The target is an acyl dehydratase from Pseudomonadota: MLYYEDIAVGKIQRFGSKLVTREEVVDFASRYDPQPFHLDDEAAAQTYFGRLSASGWHTGAMAMRMMVDHMKAHEQAGLGSPGIDELRWLKPVYPGDTLRCEMEVVEKRRSAKRPDMGILSSKLTVLNQHDEPVMTMRSAGLIRVRDAAGNGQA

The starting design is a 90-residue minibinder: GEMDNIRDLSDDDFQEMVEMLEGMVDEARKADLSEKKSFRDGQSTAFFAMMVFFDAEDDIKAGGSERVKRLLPRAEDALAEVLSLIAPYQ

A model of the two together, with the target as the first chain:
Amino acid sequence: MLYYEDIAVGKIQRFGSKLVTREEVVDFASRYDPQPFHLDDEAAAQTYFGRLSASGWHTGAMAMRMMVDHMKAHEQAGLGSPGIDELRWLKPVYPGDTLRCEMEVVEKRRSAKRPDMGILSSKLTVLNQHDEPVMTMRSAGLIRVRDAAGNGQA
Amino acid sequence: GEMDNIRDLSDDDFQEMVEMLEGMVDEARKADLSEKKSFRDGQSTAFFAMMVFFDAEDDIKAGGSERVKRLLPRAEDALAEVLSLIAPYQ
């Protein structure tokens, strides 16, 4: 189990590989984001980018699946997610793209009021097969502190 | 197995997560989503719904209970609703 003390700030974790399929793009959008340019090639052809594209929320869902699988594989001692500070969709995602993730803890701090808790500020970047960022997310998460006595805090 | 016990959620845990999610969607429905903070809360709700949905799917694939199977459609409906609510403001 990974605790606050085990987290390396600035280390980039690289994981995931998700082929985006046309069938999934249409299926997700039909349920959750039914814009014509996510459902129909002719409608998409009338847009600025001209191609059927995945909903930004579908990109988010694929990234979340990859992240959940990664965290389960590494047994991180998370205490829940307090929310998203920033979410940006940077480029369209198309059928045939392959997505992967990079995640970095950019800052960690211990709670002054709760000595058994730490706060991690993280950046998740989703990249396509050309190493272009398509989505970024900043969020804060809670993690358990192993040694609440704080000897390493001097 | 012991791996199942380490990370597995109980049926009561799934129930609580779905009820919390439905409460968060209710807040999004009442909020002025043109306001930046309310819109961010809506986005957070969508990602929480995805987590609940994926955890329930994984439990069902591992032979989950009939209770979790009945909870999954509620999580899916919550995700669909919150995404519909925030879509005009993106």

The site is largely hydrophobic, with charged edges. Binder helix 2 lays Phe47, Met50, Met51 and Phe54 along the target helix bearing Trp57, Ala61 and Met64, while its Asp55 and Asp58 meet a basic patch formed by target Arg65 and Lys72. Binder helix 3 covers target Tyr32 and Trp57, and its Glu76 pairs with target Arg31. All structures and binding outcomes here are predicted from modeled complexes, not measured. Each variant is built on the best design so far, called the working design, and compared with it.

The model suggests that R40K/M51F leaves affinity far lower than before. Binder Arg40 only grazes the target strand around Asp85, whereas Met51 rests on target Met64. A rigid ring may fit less easily than flexible methionine, but the variant has no reliable placement from which to judge either edit.

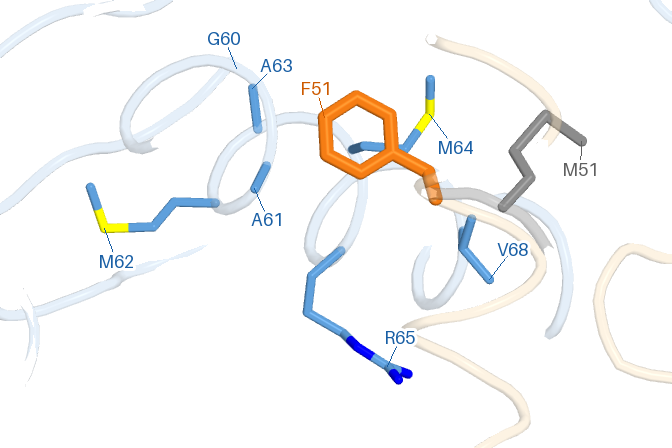
M51F overlaid on the earlier pose near target Met64 and Val68, with the old side chain gray, the new one orange and target residues blue. Only one of the repeated predictions is pictured each time, with dashes for its possible hydrogen bonds; the text counts only contacts that most of the models share.

Against the target, E76Q/Q90F is predicted to perform far worse than the working design. Glutamine lacks the charge that pairs binder Glu76 with target Arg31, and phenylalanine adds bulk where Gln90 meets target Trp57 and Trp89. The new contacts are uncertain, so either edit could be responsible.

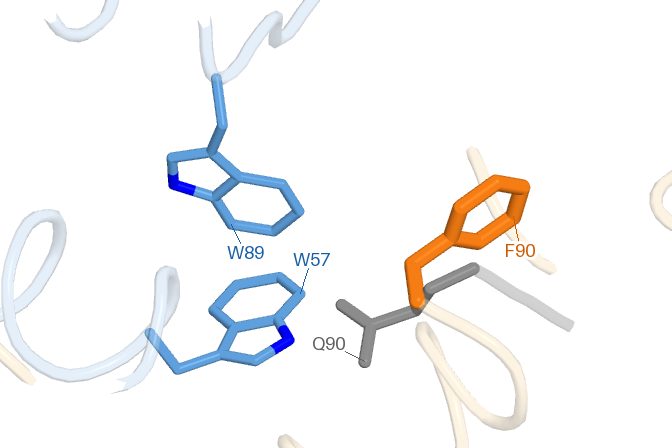
Q90F overlaid on the earlier pose beside target Trp57 and Trp89.

M50Y/F54W is computed to be strongly unfavorable for binding. Binder Met50 and Phe54 both lie against target Ala61, and both become larger. Crowding against that helix is plausible, although no dependable complex emerges to show it.

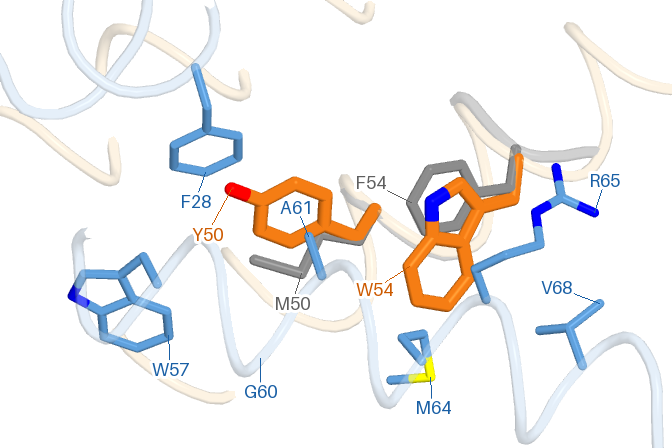
M50Y/F54W overlaid on the earlier pose along target Trp57, Ala61 and Met64.

Predicted affinity for R7N/F53I is greatly improved. Binder Arg7, in the N-terminal loop, has no stable partner, but Asn7 settles against target Lys72, perhaps because a repelling positive charge is gone. Binder Ile53 gives up a marginal contact with target Tyr32, and Glu76 loses its hydrogen bond to that same tyrosine. The edits cannot be credited separately, and both pass into the working design.

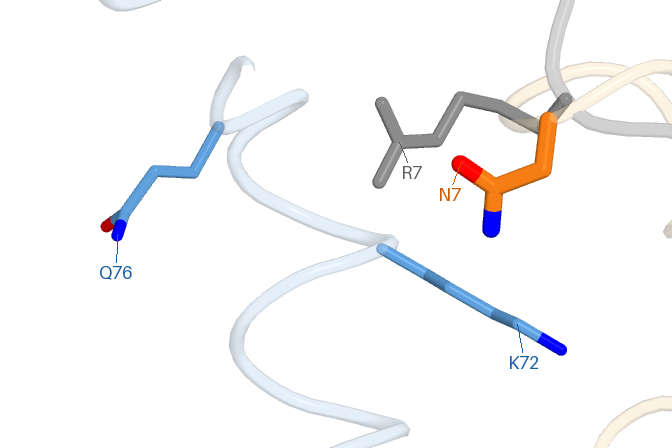
R7N beside target Lys72 and Gln76.

If F47Y/D58L is made, the binder is expected to bind far worse. Binder Phe47 fills a hydrophobic pocket; Tyr47 keeps target Met64, Ile84 and Met137 and reaches Met67, but loses Trp57, Gly60 and Leu87. The pocket may resist a hydroxyl. Meanwhile, binder Leu58 cannot form salt bridges to target Arg65 and Lys72, and binder Asp55 loses its bridge too.

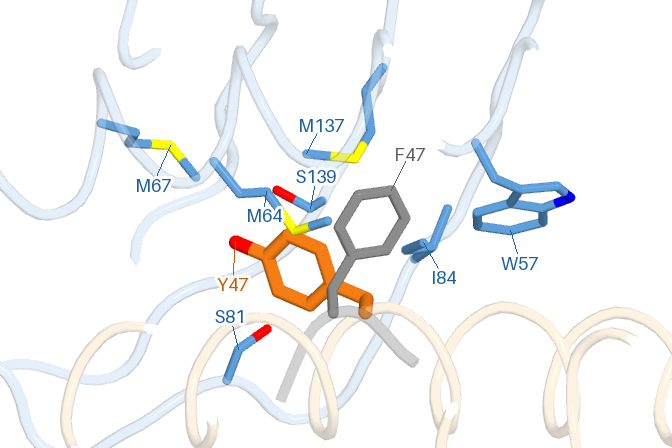
F47Y among target Trp57, Met64, Ile84 and Met137.

The model suggests that F54L/L79A sharply lowers affinity. Binder Phe54 spans target Ala61, Met64 and Arg65, while binder Leu79 leans on target Tyr32. Shrinking both probably weakens packing on two helices at once, though the variant cannot be positioned with confidence.

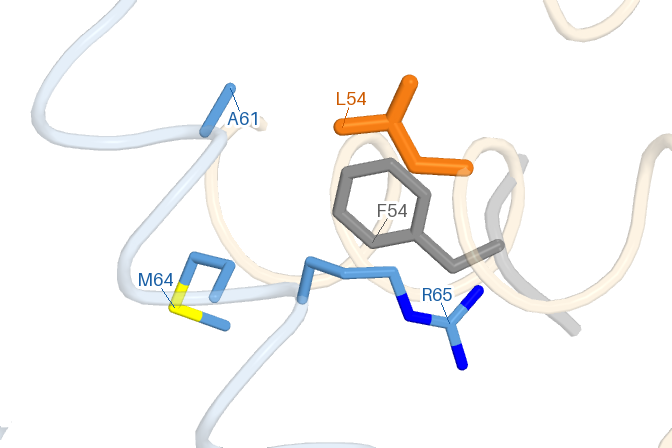
F54L overlaid on the earlier pose against target Ala61, Met64 and Arg65.

N7D/D58S is predicted to perform worse than the working design. Neither new side chain holds a target contact. Binder position 7 leaves target Lys72, and the salt bridges from binder positions 55 and 58 disappear. An acid in the loop apparently cannot stand in for one on the helix.

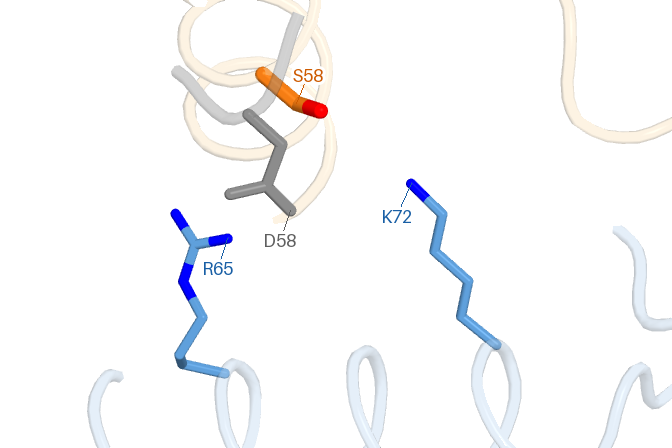
D58S near target Arg65 and Lys72.

A46F/D58Y is modeled as strongly unfavorable for binding. Binder Phe46 keeps target Trp57 and adds Ala61, while Tyr58 trades its salt bridges for packing and a hydrogen bond to target Asp69. However, binder Phe47, Met51 and Phe54 lose contact with target Trp57, Met64 and Ala61, respectively. The added bulk may unseat helix 2.

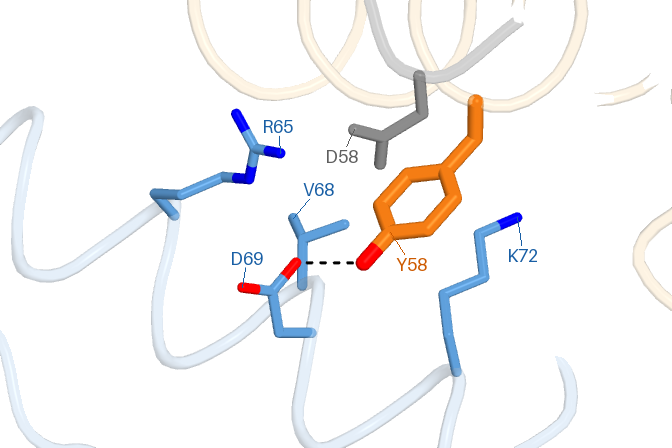
D58Y among target Arg65, Val68, Asp69 and Lys72.

Predicted affinity for Q43V/S44F is essentially unaltered. Binder Val43 touches target Trp57, as glutamine does. Phe44 replaces serine's hydrogen bond to the target Ile84 backbone with packing against Ser81, Gly83 and Ile84. Elsewhere, binder Gln90 gains contact with target Trp57 as Ala46 loses it. The exchanges seem to cancel, and the edits are not kept.

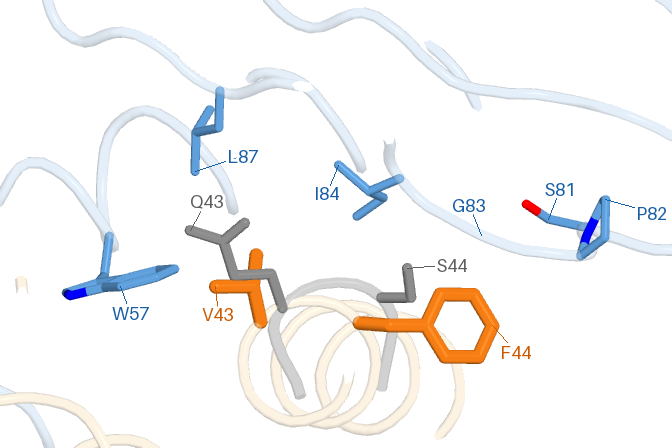
Q43V/S44F near target Trp57, Ser81, Gly83 and Ile84.

If M51F/E76Q is made, the binder is expected to bind about equally well. Binder position 51 shifts from target Met64 to Ser81, and position 76 loses its salt bridge to target Arg31. Both edits appear in earlier, much poorer variants, so those losses may reflect the accompanying edits or the absence of R7N/F53I. The working design is unchanged.

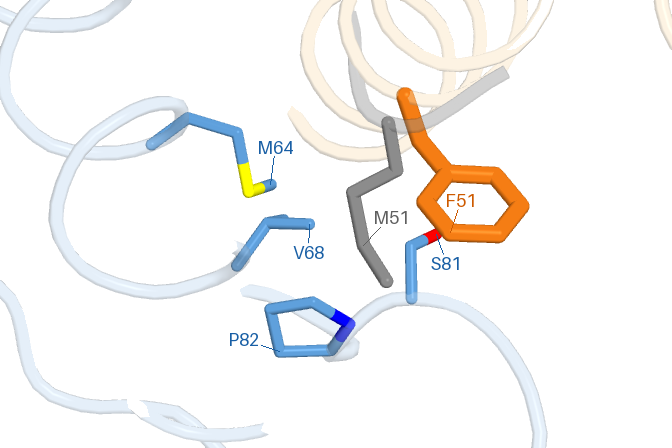
M51F with target Met64, Val68, Ser81 and Pro82.

The model suggests that S44L/M50D leaves affinity far lower. Leucine cannot reproduce the hydrogen bond from binder Ser44 to target Ile84, and Asp50 puts a charge where methionine covers target Ala61. No trustworthy pose results, but the cost of burying a carboxylate is a likely contributor.

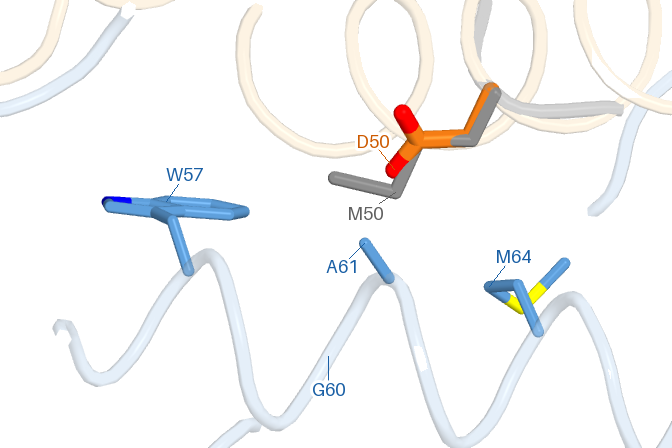
M50D overlaid on the earlier pose near target Trp57, Ala61 and Met64.

Against the target, D58Q/L83W is predicted to fare far worse than the working design. Glutamine removes the charge that binder Asp58 offers target Arg65 and Lys72. Tryptophan may be too large for the place binder Leu83 occupies against target Tyr32 and Trp57. The modeled arrangement is too uncertain to confirm either explanation.

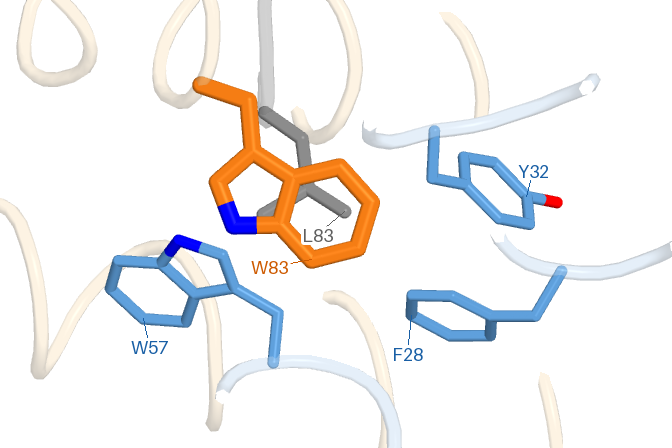
L83W beside target Phe28, Tyr32 and Trp57.

R40K/L83E is computed to be highly unfavorable for binding. In the working design, binder Arg40 rests against target Asp85, and lysine preserves its charge. Glu83 is the harsher chemical change, bringing an acid to the rings of target Tyr32 and Trp57. Without a settled pose, however, neither edit can be cleared.

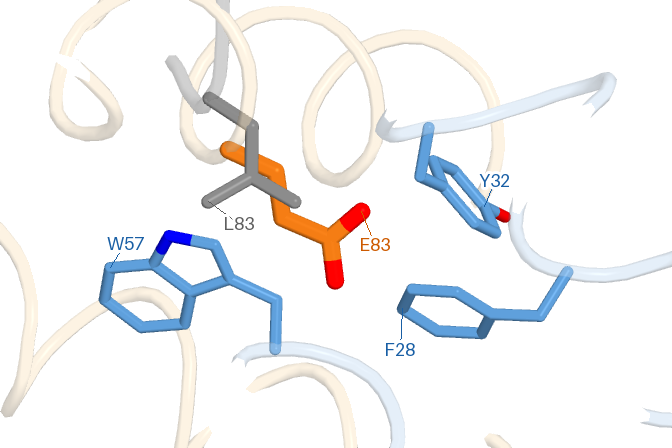
L83E overlaid on the earlier pose beside target Phe28, Tyr32 and Trp57.

Predicted affinity for M50R/E76D is severely compromised. Binder Arg50 introduces charge over target Ala61, while Asp76 shortens the reach toward target Arg31. The new contacts are unresolved, but poor results with either charge at position 50 suggest that it needs a nonpolar side chain.

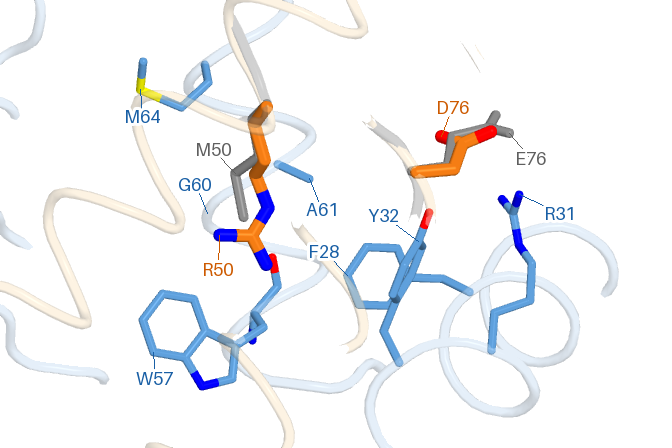
M50R/E76D overlaid on the earlier pose near target Arg31, Tyr32, Trp57 and Ala61.

If D58N/L79F is made, the binder is expected to bind worse. Binder Asn58 hydrogen-bonds to target Arg65 and touches Lys72, but forms no salt bridge. Binder Phe79 adds target Phe28 to its Tyr32 contact, binder Met50 packs more broadly, and binder Glu57 pairs with target Arg65. These gains may not repay the lost charge at position 58.

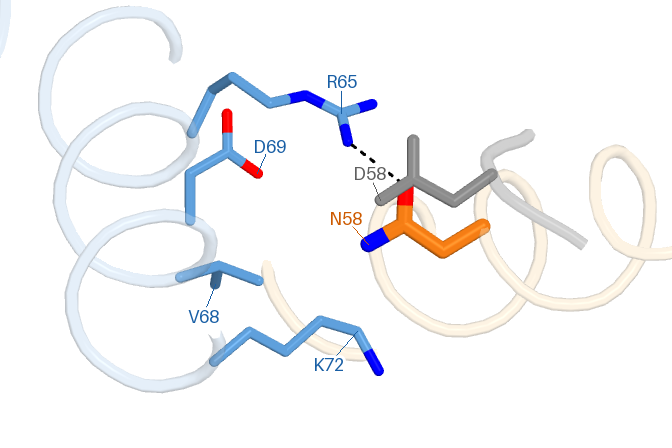
D58N among target Arg65, Val68, Asp69 and Lys72.

The model suggests that M24Y/D58Y lowers affinity. Binder position 24, on helix 1, has no lasting target contact before or after. Tyr58 lies against target Lys72 without aspartate's salt bridges, and a new hydrogen bond from binder Asn7 to that lysine seems insufficient compensation. An effect of Tyr24 on the fold remains possible.

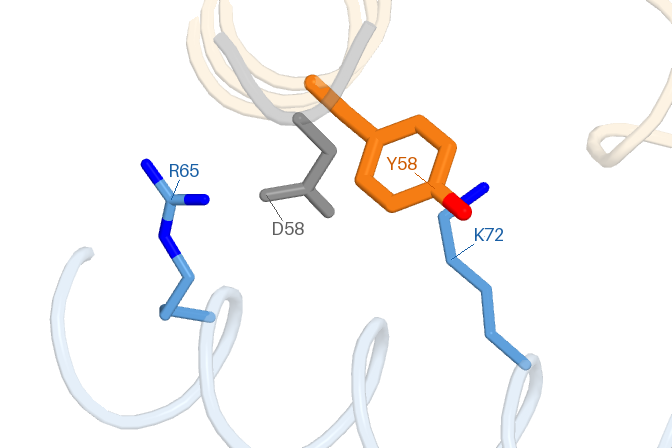
D58Y beside target Arg65 and Lys72.

A80M/L83Y is predicted to perform far worse than the working design. Both binder positions retain target Tyr32, and Tyr83 retains target Trp57. Binder Met50 and Gln90 gain contacts with that tryptophan, while Phe54 loses target Met64. Bulk on helix 3 may shift helix 2, but the contacts do not explain so large a drop.

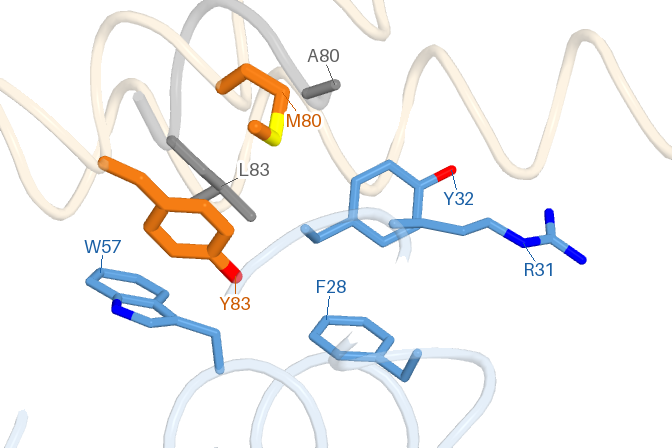
A80M/L83Y near target Phe28, Arg31, Tyr32 and Trp57.

D4W/F54Y is predicted to be favorable for binding. Binder Asp4 has no regular partner, whereas Trp4 covers target Leu79 and Gly80 and makes a main-chain hydrogen bond to that leucine's backbone. Neighboring binder Met3 now reaches target Gly78, Met117 and Ile143. Tyr54 preserves the phenylalanine contacts and adds a hydrogen bond to the target Ala61 backbone. Either the anchored loop or the added hydroxyl could account for the gain, and both edits are kept.

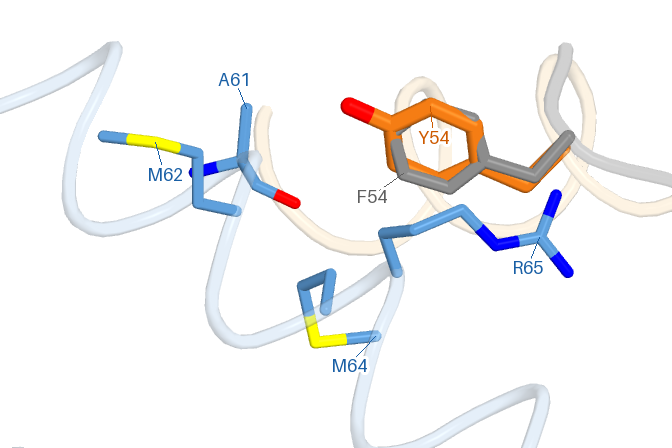
F54Y against target Ala61, Met62, Met64 and Arg65.

The best design overall carries D4W/R7N/F53I/F54Y and is predicted to bind far better than the start: GEMWNINDLSDDDFQEMVEMLEGMVDEARKADLSEKKSFRDGQSTAFFAMMVIYDAEDDIKAGGSERVKRLLPRAEDALAEVLSLIAPYQ

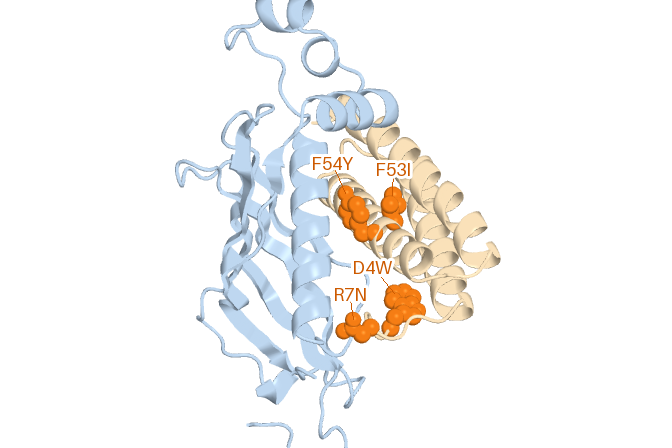
The final complex, with the target pale blue, the binder pale orange and the side chains changed by D4W/R7N/F53I/F54Y as orange spheres.

The predictions favor a closely fitted hydrophobic center: binder Phe47 in the pocket lined by target Trp57, Met64 and Ile84, flexible Met50 over target Ala61, and Leu79, Ala80 and Leu83 against target Tyr32. Binder position 54 suits a single aromatic ring, with room for a hydroxyl. At the edge, they favor an acid at binder position 58, facing target Arg65 and Lys72; every variant replacing it ranks lower, although each carries a second edit. They also favor an engaged N-terminal loop, with neutral Asn7 at target Lys72 and Trp4 on target Leu79 and Gly80.

Binder positions 43, 44, 51 and 76 can tolerate change in some combinations. The changes to avoid, as far as paired edits can show, are charge or larger aromatic rings at binder positions 50 and 83, shrinking 54 and 79 together, and gaining new contacts at the expense of the central packing or the Asp58 salt bridges.